Interviewer: The target is dephospho-CoA kinase, with this sequence: MVIGLTGGIGTGKSTVSQILREKGYKVIDLDVISHEVITFPQVIEKIAENFGKEVLEKDNFGNYAVSREKLGKVIFKNKEKRLALNAIMHPEILHFMRGKILESKEESGIIFVEIQLLFEVQWEKEFDYILLVSASMDTQIQRVLKRDNRTHEEALNIINSQMSLDEKKKRSDFIIENDGNIQDLEEKIDKFLKEIVFESKNRN

The starting minibinder is: MYRSALEKLAEYLGDEDPAEVLRILLEFAQERYESARARGDGDEAEIELYAQQIEKVRSMLASGDKDEERISIAASFFLL

The two are predicted to dock like this:
């Protein structure tokens, strides 16, 4: 059973993933996979073909690697180039993720994949269930204000830059509301785990 | 047909003010940093670089810096 774990800005998804790991569950981080994939020789070759050799740099051993700074500059203002990079990266990310999932199935019956933009990339079908870490708008705002010391309006604009939590809730199988303290969150996680273990027994 | 994380981020990064786009990227970088720290198996030096870069960029944005080249360089750190 593979569960997609997602959230929104200021919902505390990372706290949920930490608690799941402490409880002995495997949590695969898609950002780690993405950083590995961009180092693959076949990916570097495709990036050089599409973006030019100027986005590469040599390491101390004379091997070419993607310069994240040079490639980042190229894609920052160019939507078409961002989409071209995604077309190279996505098949490799999915392939490597599926390999990681297969490696992990013998260790437990339940595997989590942590992915920030699960719905935005439309990868819902890669998972048996989706767990959303949500929070009220007031909670999200206060957490962003704590980090950035910004105005309330600036925090609101940042939160509204992504798909709404209301829309994400409609597409999720399970929701954890993270508006309270750590003890409240642990209790909600335990309730979810009891429910998902029951669903695992009924799938056959 | 799947849409990528960068494709969806590309929609939010459209023709907006570059400083505002960098603010959005900074919050995604903050979430990434928190996930890496919670994971506990990452490169501690890389995690520390993320924290230092986040603070540097917050200071740059707070000062009202509008230099497009400096904003683009800062953004490139967080896009990949």

Designer: All structures and effects here come from comparing computed models of the complex, and none is measured.

Interviewer: If we introduce S4E and E46V into the starting binder, our first reference, should we expect it to improve?

Designer: No, expect a decline. Binder Ser4, in helix 1, hydrogen-bonds to target Asn86 and rests against target His90, while binder Glu46, in helix 3, has no lasting contact. The new design cannot be placed reliably on the target. Glutamate may be too long for the serine's site, but either swap could be responsible.

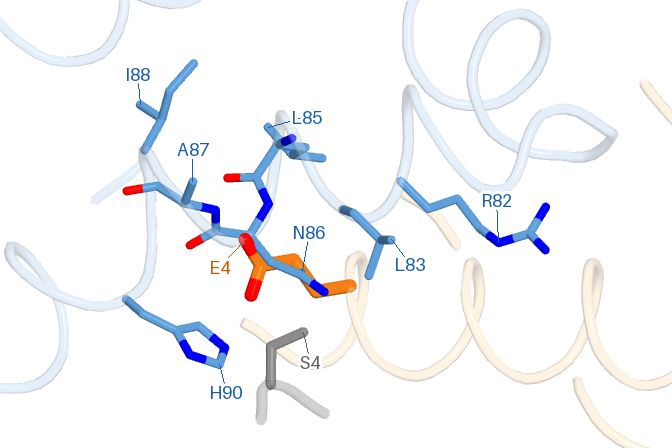
S4E overlaid on the reference pose, with the old side chain gray, the new one orange, and target residues including Asn86 and His90 blue. Here and below, any dashes link polar atoms that lie close in one sampled model; some don't hold up in repeat predictions, and the text doesn't count them.

Interviewer: Should I prioritize Y2T with L61E when choosing which binders to make?

Designer: No, deprioritize it; predicted binding falls. Binder Tyr2, in the opening loop, lies against target Gln122 and Trp123, and threonine offers much less surface. Binder Leu61 makes no regular target contact, though a charge there might unsettle helix 3. Together the swaps leave the binding position uncertain.

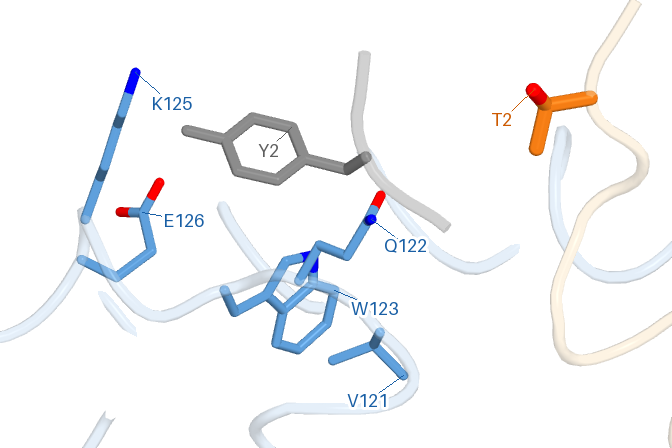
Y2T overlaid on the reference pose, near target Gln122 and Trp123.

Interviewer: Tell me whether the design with R32K and E34P gains or loses affinity.

Designer: It loses predicted affinity. In helix 2, binder Arg32 and Glu34 form salt bridges with target Asp31 and Arg147, respectively. No dependable complex emerges after the swaps. Lysine keeps arginine's charge but changes its geometry, and proline both removes a charge and tends to break helices.

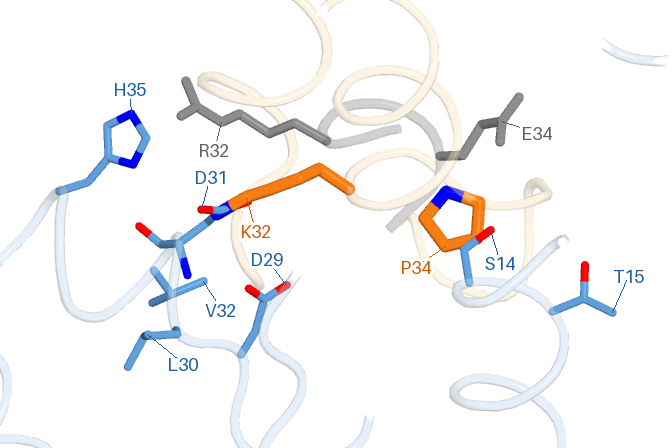
R32K and E34P overlaid on the reference pose, near target Asp29, Asp31 and His35.

Interviewer: I'm curious whether G14Y with R32H holds the target more firmly than the reference does.

Designer: No, less firmly, by prediction. Binder Gly14, in helix 1, only grazes target Arg82, and tyrosine adds considerable bulk. Histidine is shorter than arginine and mostly neutral, so it probably cannot keep the bridge to target Asp31. The model is too uncertain to confirm that.

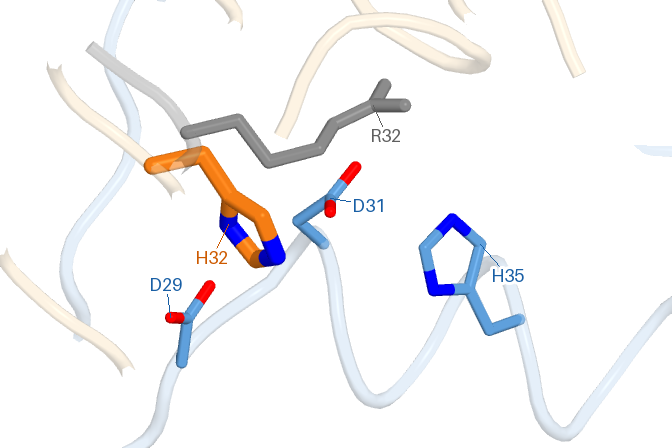
R32H beside target Asp29, Asp31 and His35.

Interviewer: Is binding preserved with P18W and L79M?

Designer: No, it is predicted to be reduced. Binder Pro18, in helix 2, skims target Phe76 and Lys77, while binder Leu79, in helix 4, sits against target Gly72 and Phe76. Both replacements are hydrophobic, so shape may be the difficulty, but there is no trustworthy new arrangement to inspect.

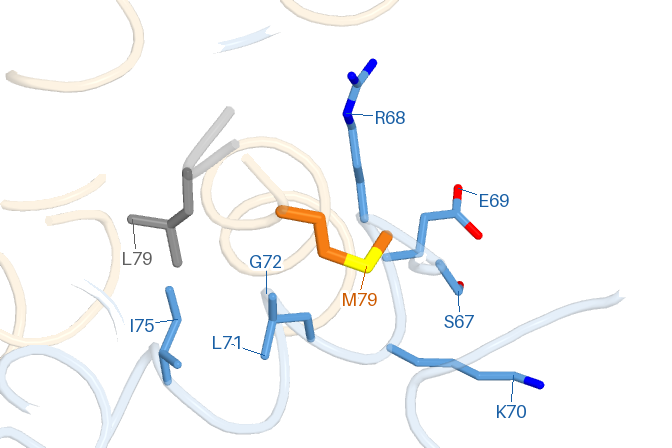
L79M overlaid on the reference pose, near target Leu71, Gly72 and Ile75.

Interviewer: Should we expect an improvement from F28M and A38V?

Designer: No, a decline is expected. In helix 2, binder Phe28 nestles against target Ile9, Gln116 and Leu117, and binder Ala38 meets target Gln18. The new design finds no clear seat. Flexible methionine may fill that patch less well than a ring, and valine suits helices less than alanine does.

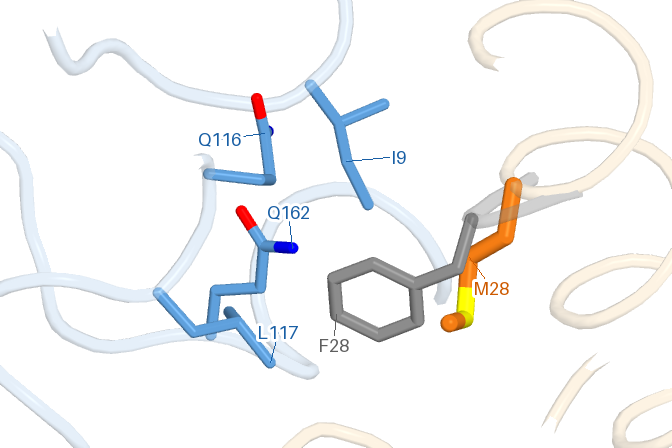
F28M among target Ile9, Gln116, Leu117 and Gln162.

Interviewer: Does L13M with I24F deserve priority?

Designer: Not particularly; predicted binding is about the same. Binder Met13, in helix 1, reaches target Phe76, where leucine has no steady contact. Binder Phe24, in helix 2, touches target Ser161 just as isoleucine does. Elsewhere, binder Leu6 picks up target Phe76 and Arg82, while binder Tyr2 loses target Trp123. Gains and losses may cancel, and the starting binder remains the reference.

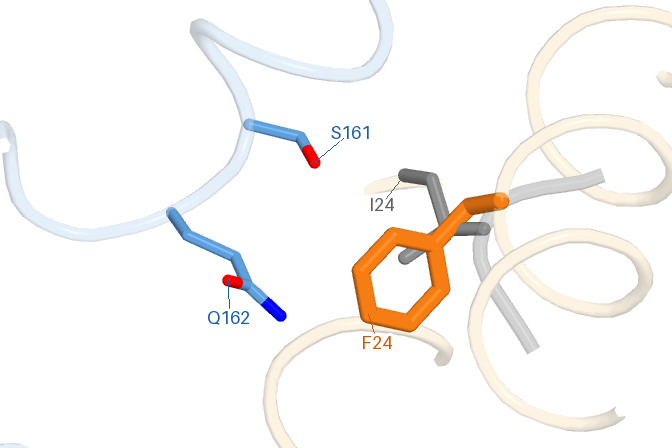
I24F beside target Ser161 and Gln162.

Interviewer: Does the design with A5I and S72A gain or lose affinity?

Designer: It gains predicted affinity and becomes the reference. Binder Ile5, in helix 1, keeps alanine's contact with target Leu117. In helix 4, binder Ala72 settles against target Phe76, which serine only brushes. Binder Leu6, Ala10 and Leu13 also meet that ring, though Val21 leaves it. A more nonpolar surround plausibly suits the ring, but neither swap can take sole credit.

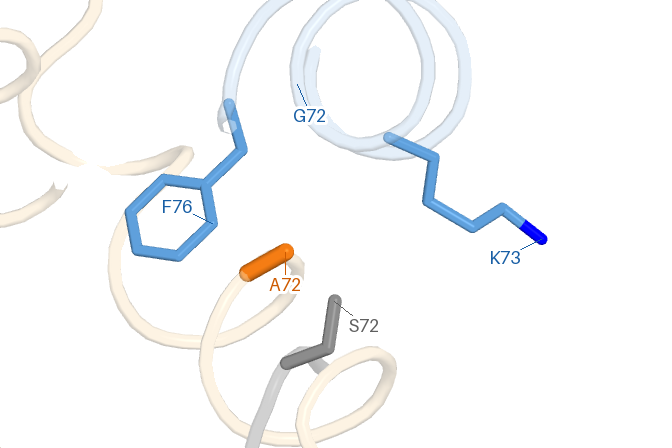
S72A beside target Gly72, Lys73 and Phe76.

Interviewer: I'd appreciate your insight on whether adding E20Y and E68Q gives a firmer hold.

Designer: No, the modelled hold is less firm. Binder Glu20, in helix 2, touches target Asn157, and binder Glu68, in helix 4, pairs with target Lys77. Neutral glutamine cannot make that salt bridge, and tyrosine may crowd its site, although the resulting placement is unresolved.

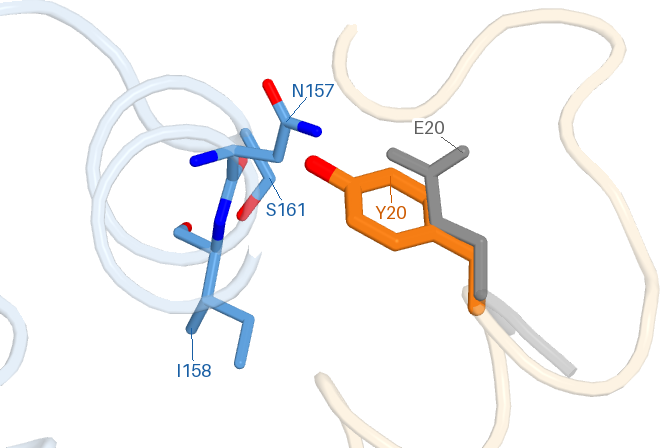
E20Y near target Asn157, Ile158 and Ser161.

Interviewer: Does the design with E7W and S76W preserve binding?

Designer: No, computed binding is reduced. Binder Glu7, in helix 1, leans on target Arg82, and binder Ser76, in helix 4, now touches target Arg68. With tryptophans there, no convincing fit appears, perhaps because one or both sites lack room.

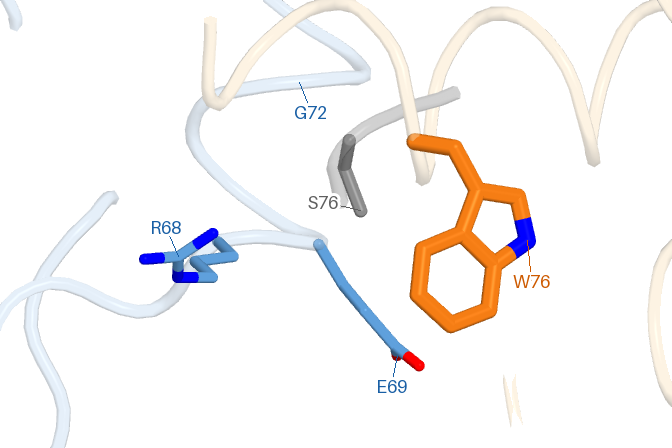
S76W overlaid on the reference pose, near target Arg68, Glu69 and Gly72.

Interviewer: If we introduce Y2R and Q30R, should the binder improve?

Designer: No, expect a large decline. Binder Tyr2 now lies against target His90, Val121 and Trp123, a largely nonpolar patch. Binder Gln30, in helix 2, touches target Arg147 and hydrogen-bonds to target Asp148 and Arg150. The new complex is poorly defined, but the swaps plausibly sacrifice aromatic packing and push positive charge toward the target's arginines.

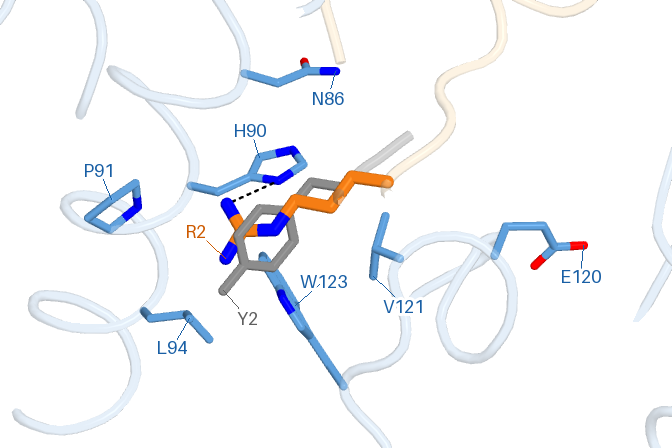
Y2R near target His90, Val121 and Trp123.

Interviewer: Should I put L6P with E69R high on my list?

Designer: No, move it well down; predicted binding falls sharply. Binder Leu6 rests on target Ile75 and Phe76, and binder Glu69, in helix 4, bridges to target Lys73. The altered binder has no settled position. Proline likely distorts helix 1, while arginine would repel the lysine that glutamate attracts.

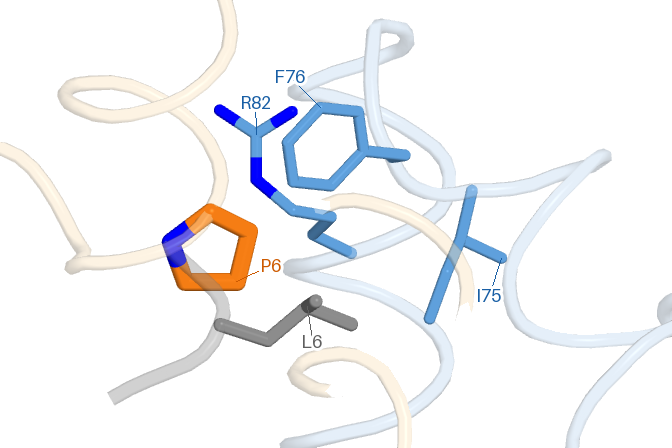
L6P overlaid on the reference pose, near target Ile75, Phe76 and Arg82.

Interviewer: Tell me whether affinity rises or falls with E69W and I73E.

Designer: It is predicted to fall. Binder Trp69 still touches target Lys73 but gives up the salt bridge. Binder Ile73, also in helix 4, lies against target Glu69 and Lys73; as glutamate it loses the lysine and sits close to the target's negative Glu69. Both changes look electrostatically unfavorable.

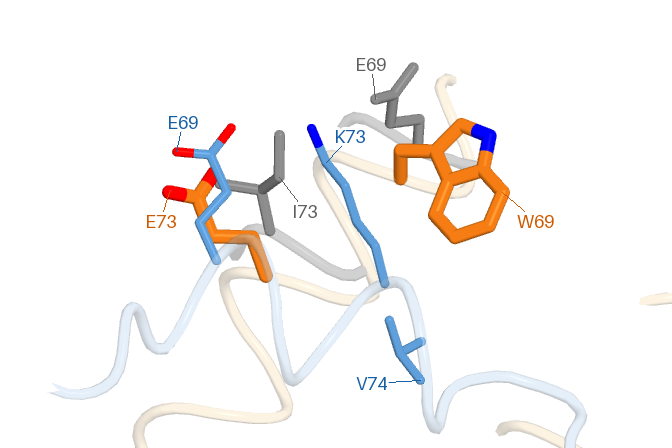
Binder swaps E69W and I73E beside target Glu69, Lys73 and Val74.

Interviewer: I wonder whether I5Y with R58Y leaves the target bound more firmly.

Designer: No, far less firmly in the prediction. Binder Ile5 touches target Leu117, and binder Arg58, in helix 3, forms a salt bridge with target Asp148. Tyrosine may be too bulky at the first site and lacks the charge for the second. Where this design would sit is unclear.

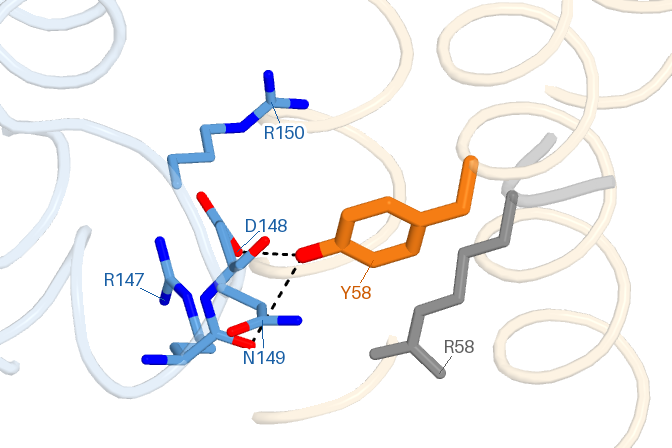
R58Y near target Arg147, Asp148 and Arg150.

Interviewer: Is binding maintained with A38W and L80D?

Designer: No, it is predicted to drop steeply. Binder Ala38 lies at the fringe of target Ser14, Gln18 and Arg21, and the binder's terminal Leu80 contacts target Ser34 and Ile93. No reliable arrangement survives. Aspartate is a poor partner for isoleucine, and tryptophan may not fit where alanine does.

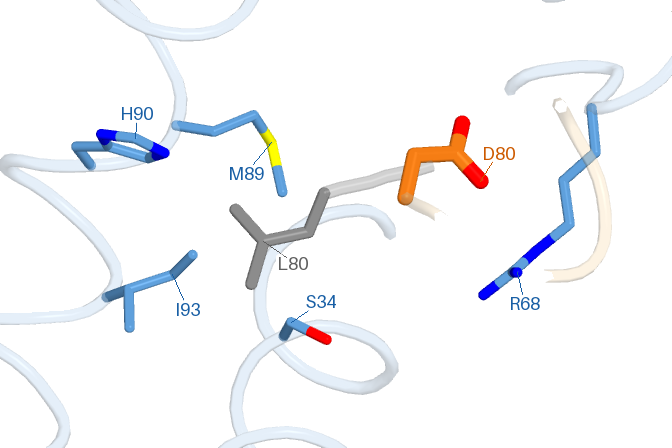
L80D overlaid on the reference pose, near target Ser34, Met89 and Ile93.

Interviewer: Would you expect E7D and R23N to improve the binder?

Designer: Yes, improvement is expected, and this becomes the reference. Binder Asp7 forms a salt bridge with target Arg82, which the longer glutamate only touches. In helix 2, binder Asn23 gives up arginine's bridge to target Glu154, keeps contact with target Ile158, and hydrogen-bonds to target Arg150. Removing a positive charge near that arginine may also help, though the swaps' contributions cannot be separated.

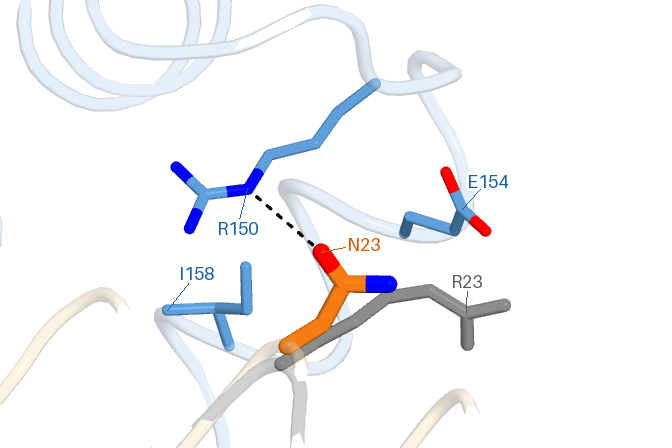
R23N beside target Arg150, Glu154 and Ile158.

Interviewer: Should I prioritize a design that adds R3Q and V21A?

Designer: Yes, prioritize it; predicted binding rises greatly, making it the new reference. In helix 1, binder Gln3 hydrogen-bonds to target Asn86, which arginine hardly contacts, and their amide groups are natural partners. Binder position 21, in helix 2, has no consistent target contact before or after. Elsewhere, binder Met1 gains target Asp31 and binder Ile5 leaves target Leu117. The hydrogen bond may contribute, but the contacts do not fully explain so large a gain.

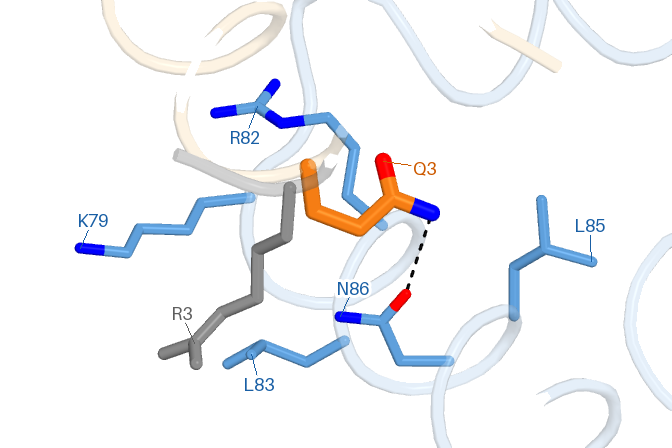
R3Q near target Arg82, Leu83 and Asn86.

Interviewer: Does adding L6F and E68P gain or lose affinity?

Designer: It loses affinity in the model. Binder Phe6 keeps leucine's contacts with target Phe76 and Arg82 and adds target Ile75. Binder Pro68, however, scarcely reaches target Lys77, so that salt bridge goes, as does the backbone hydrogen bond between binder Asn23 and target Arg150. Those losses may outweigh any extra packing.

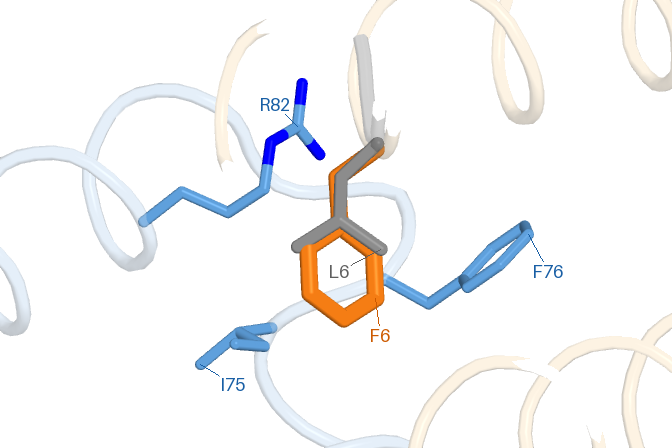
L6F beside target Ile75, Phe76 and Arg82.

Interviewer: Which design comes out best overall?

Designer: The one carrying R3Q, A5I, E7D, V21A, R23N and S72A. It is predicted to bind far better than the start, with a confidently modelled interface.

Its sequence is: MYQSILDKLAEYLGDEDPAEALNILLEFAQERYESARARGDGDEAEIELYAQQIEKVRSMLASGDKDEERIAIAASFFLL

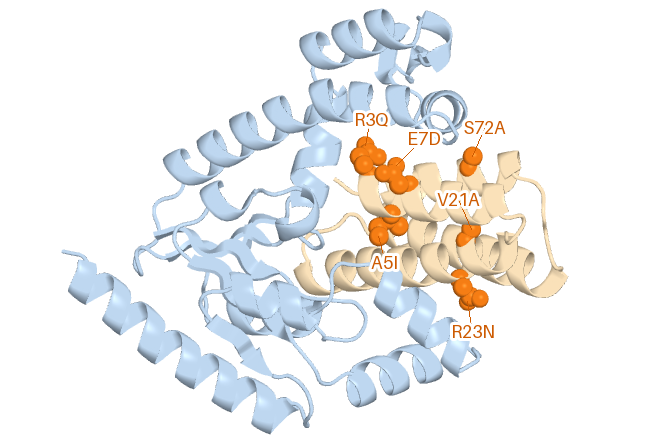
The whole final complex, with the target pale blue, the binder pale orange, and side chains that differ from the start as orange spheres.

Interviewer: What does this target want from a binder?

Designer: The predictions favor nonpolar side chains around target Phe76, supplied by binder Leu6, Leu9, Leu13, Ala72 and Ala75. They also favor keeping binder Tyr2, Phe28 and Leu80, which end up against target Leu117, Ile9 and Ile75, respectively.

Around that packing, they favor matched charges. Binder Asp7 meets target Arg82, binder Glu27, Glu31 and Glu34 surround target Arg147, and binder Glu68 and Glu69 pair with target Lys77 and Lys73. Binder Arg32, Arg39 and Arg58 answer target Asp31, Asp29 and Asp148. Neutral amides at binder positions 3 and 23 supply hydrogen bonds to target Asn86 and Arg150.

The predictions disfavor designs that remove those charge pairs, introduce proline into contacting helices, put tryptophan at small positions such as binder 38 and 76, or place charges at hydrophobic contacts. Because every design changes two residues at once, the preference at any single position remains an inference.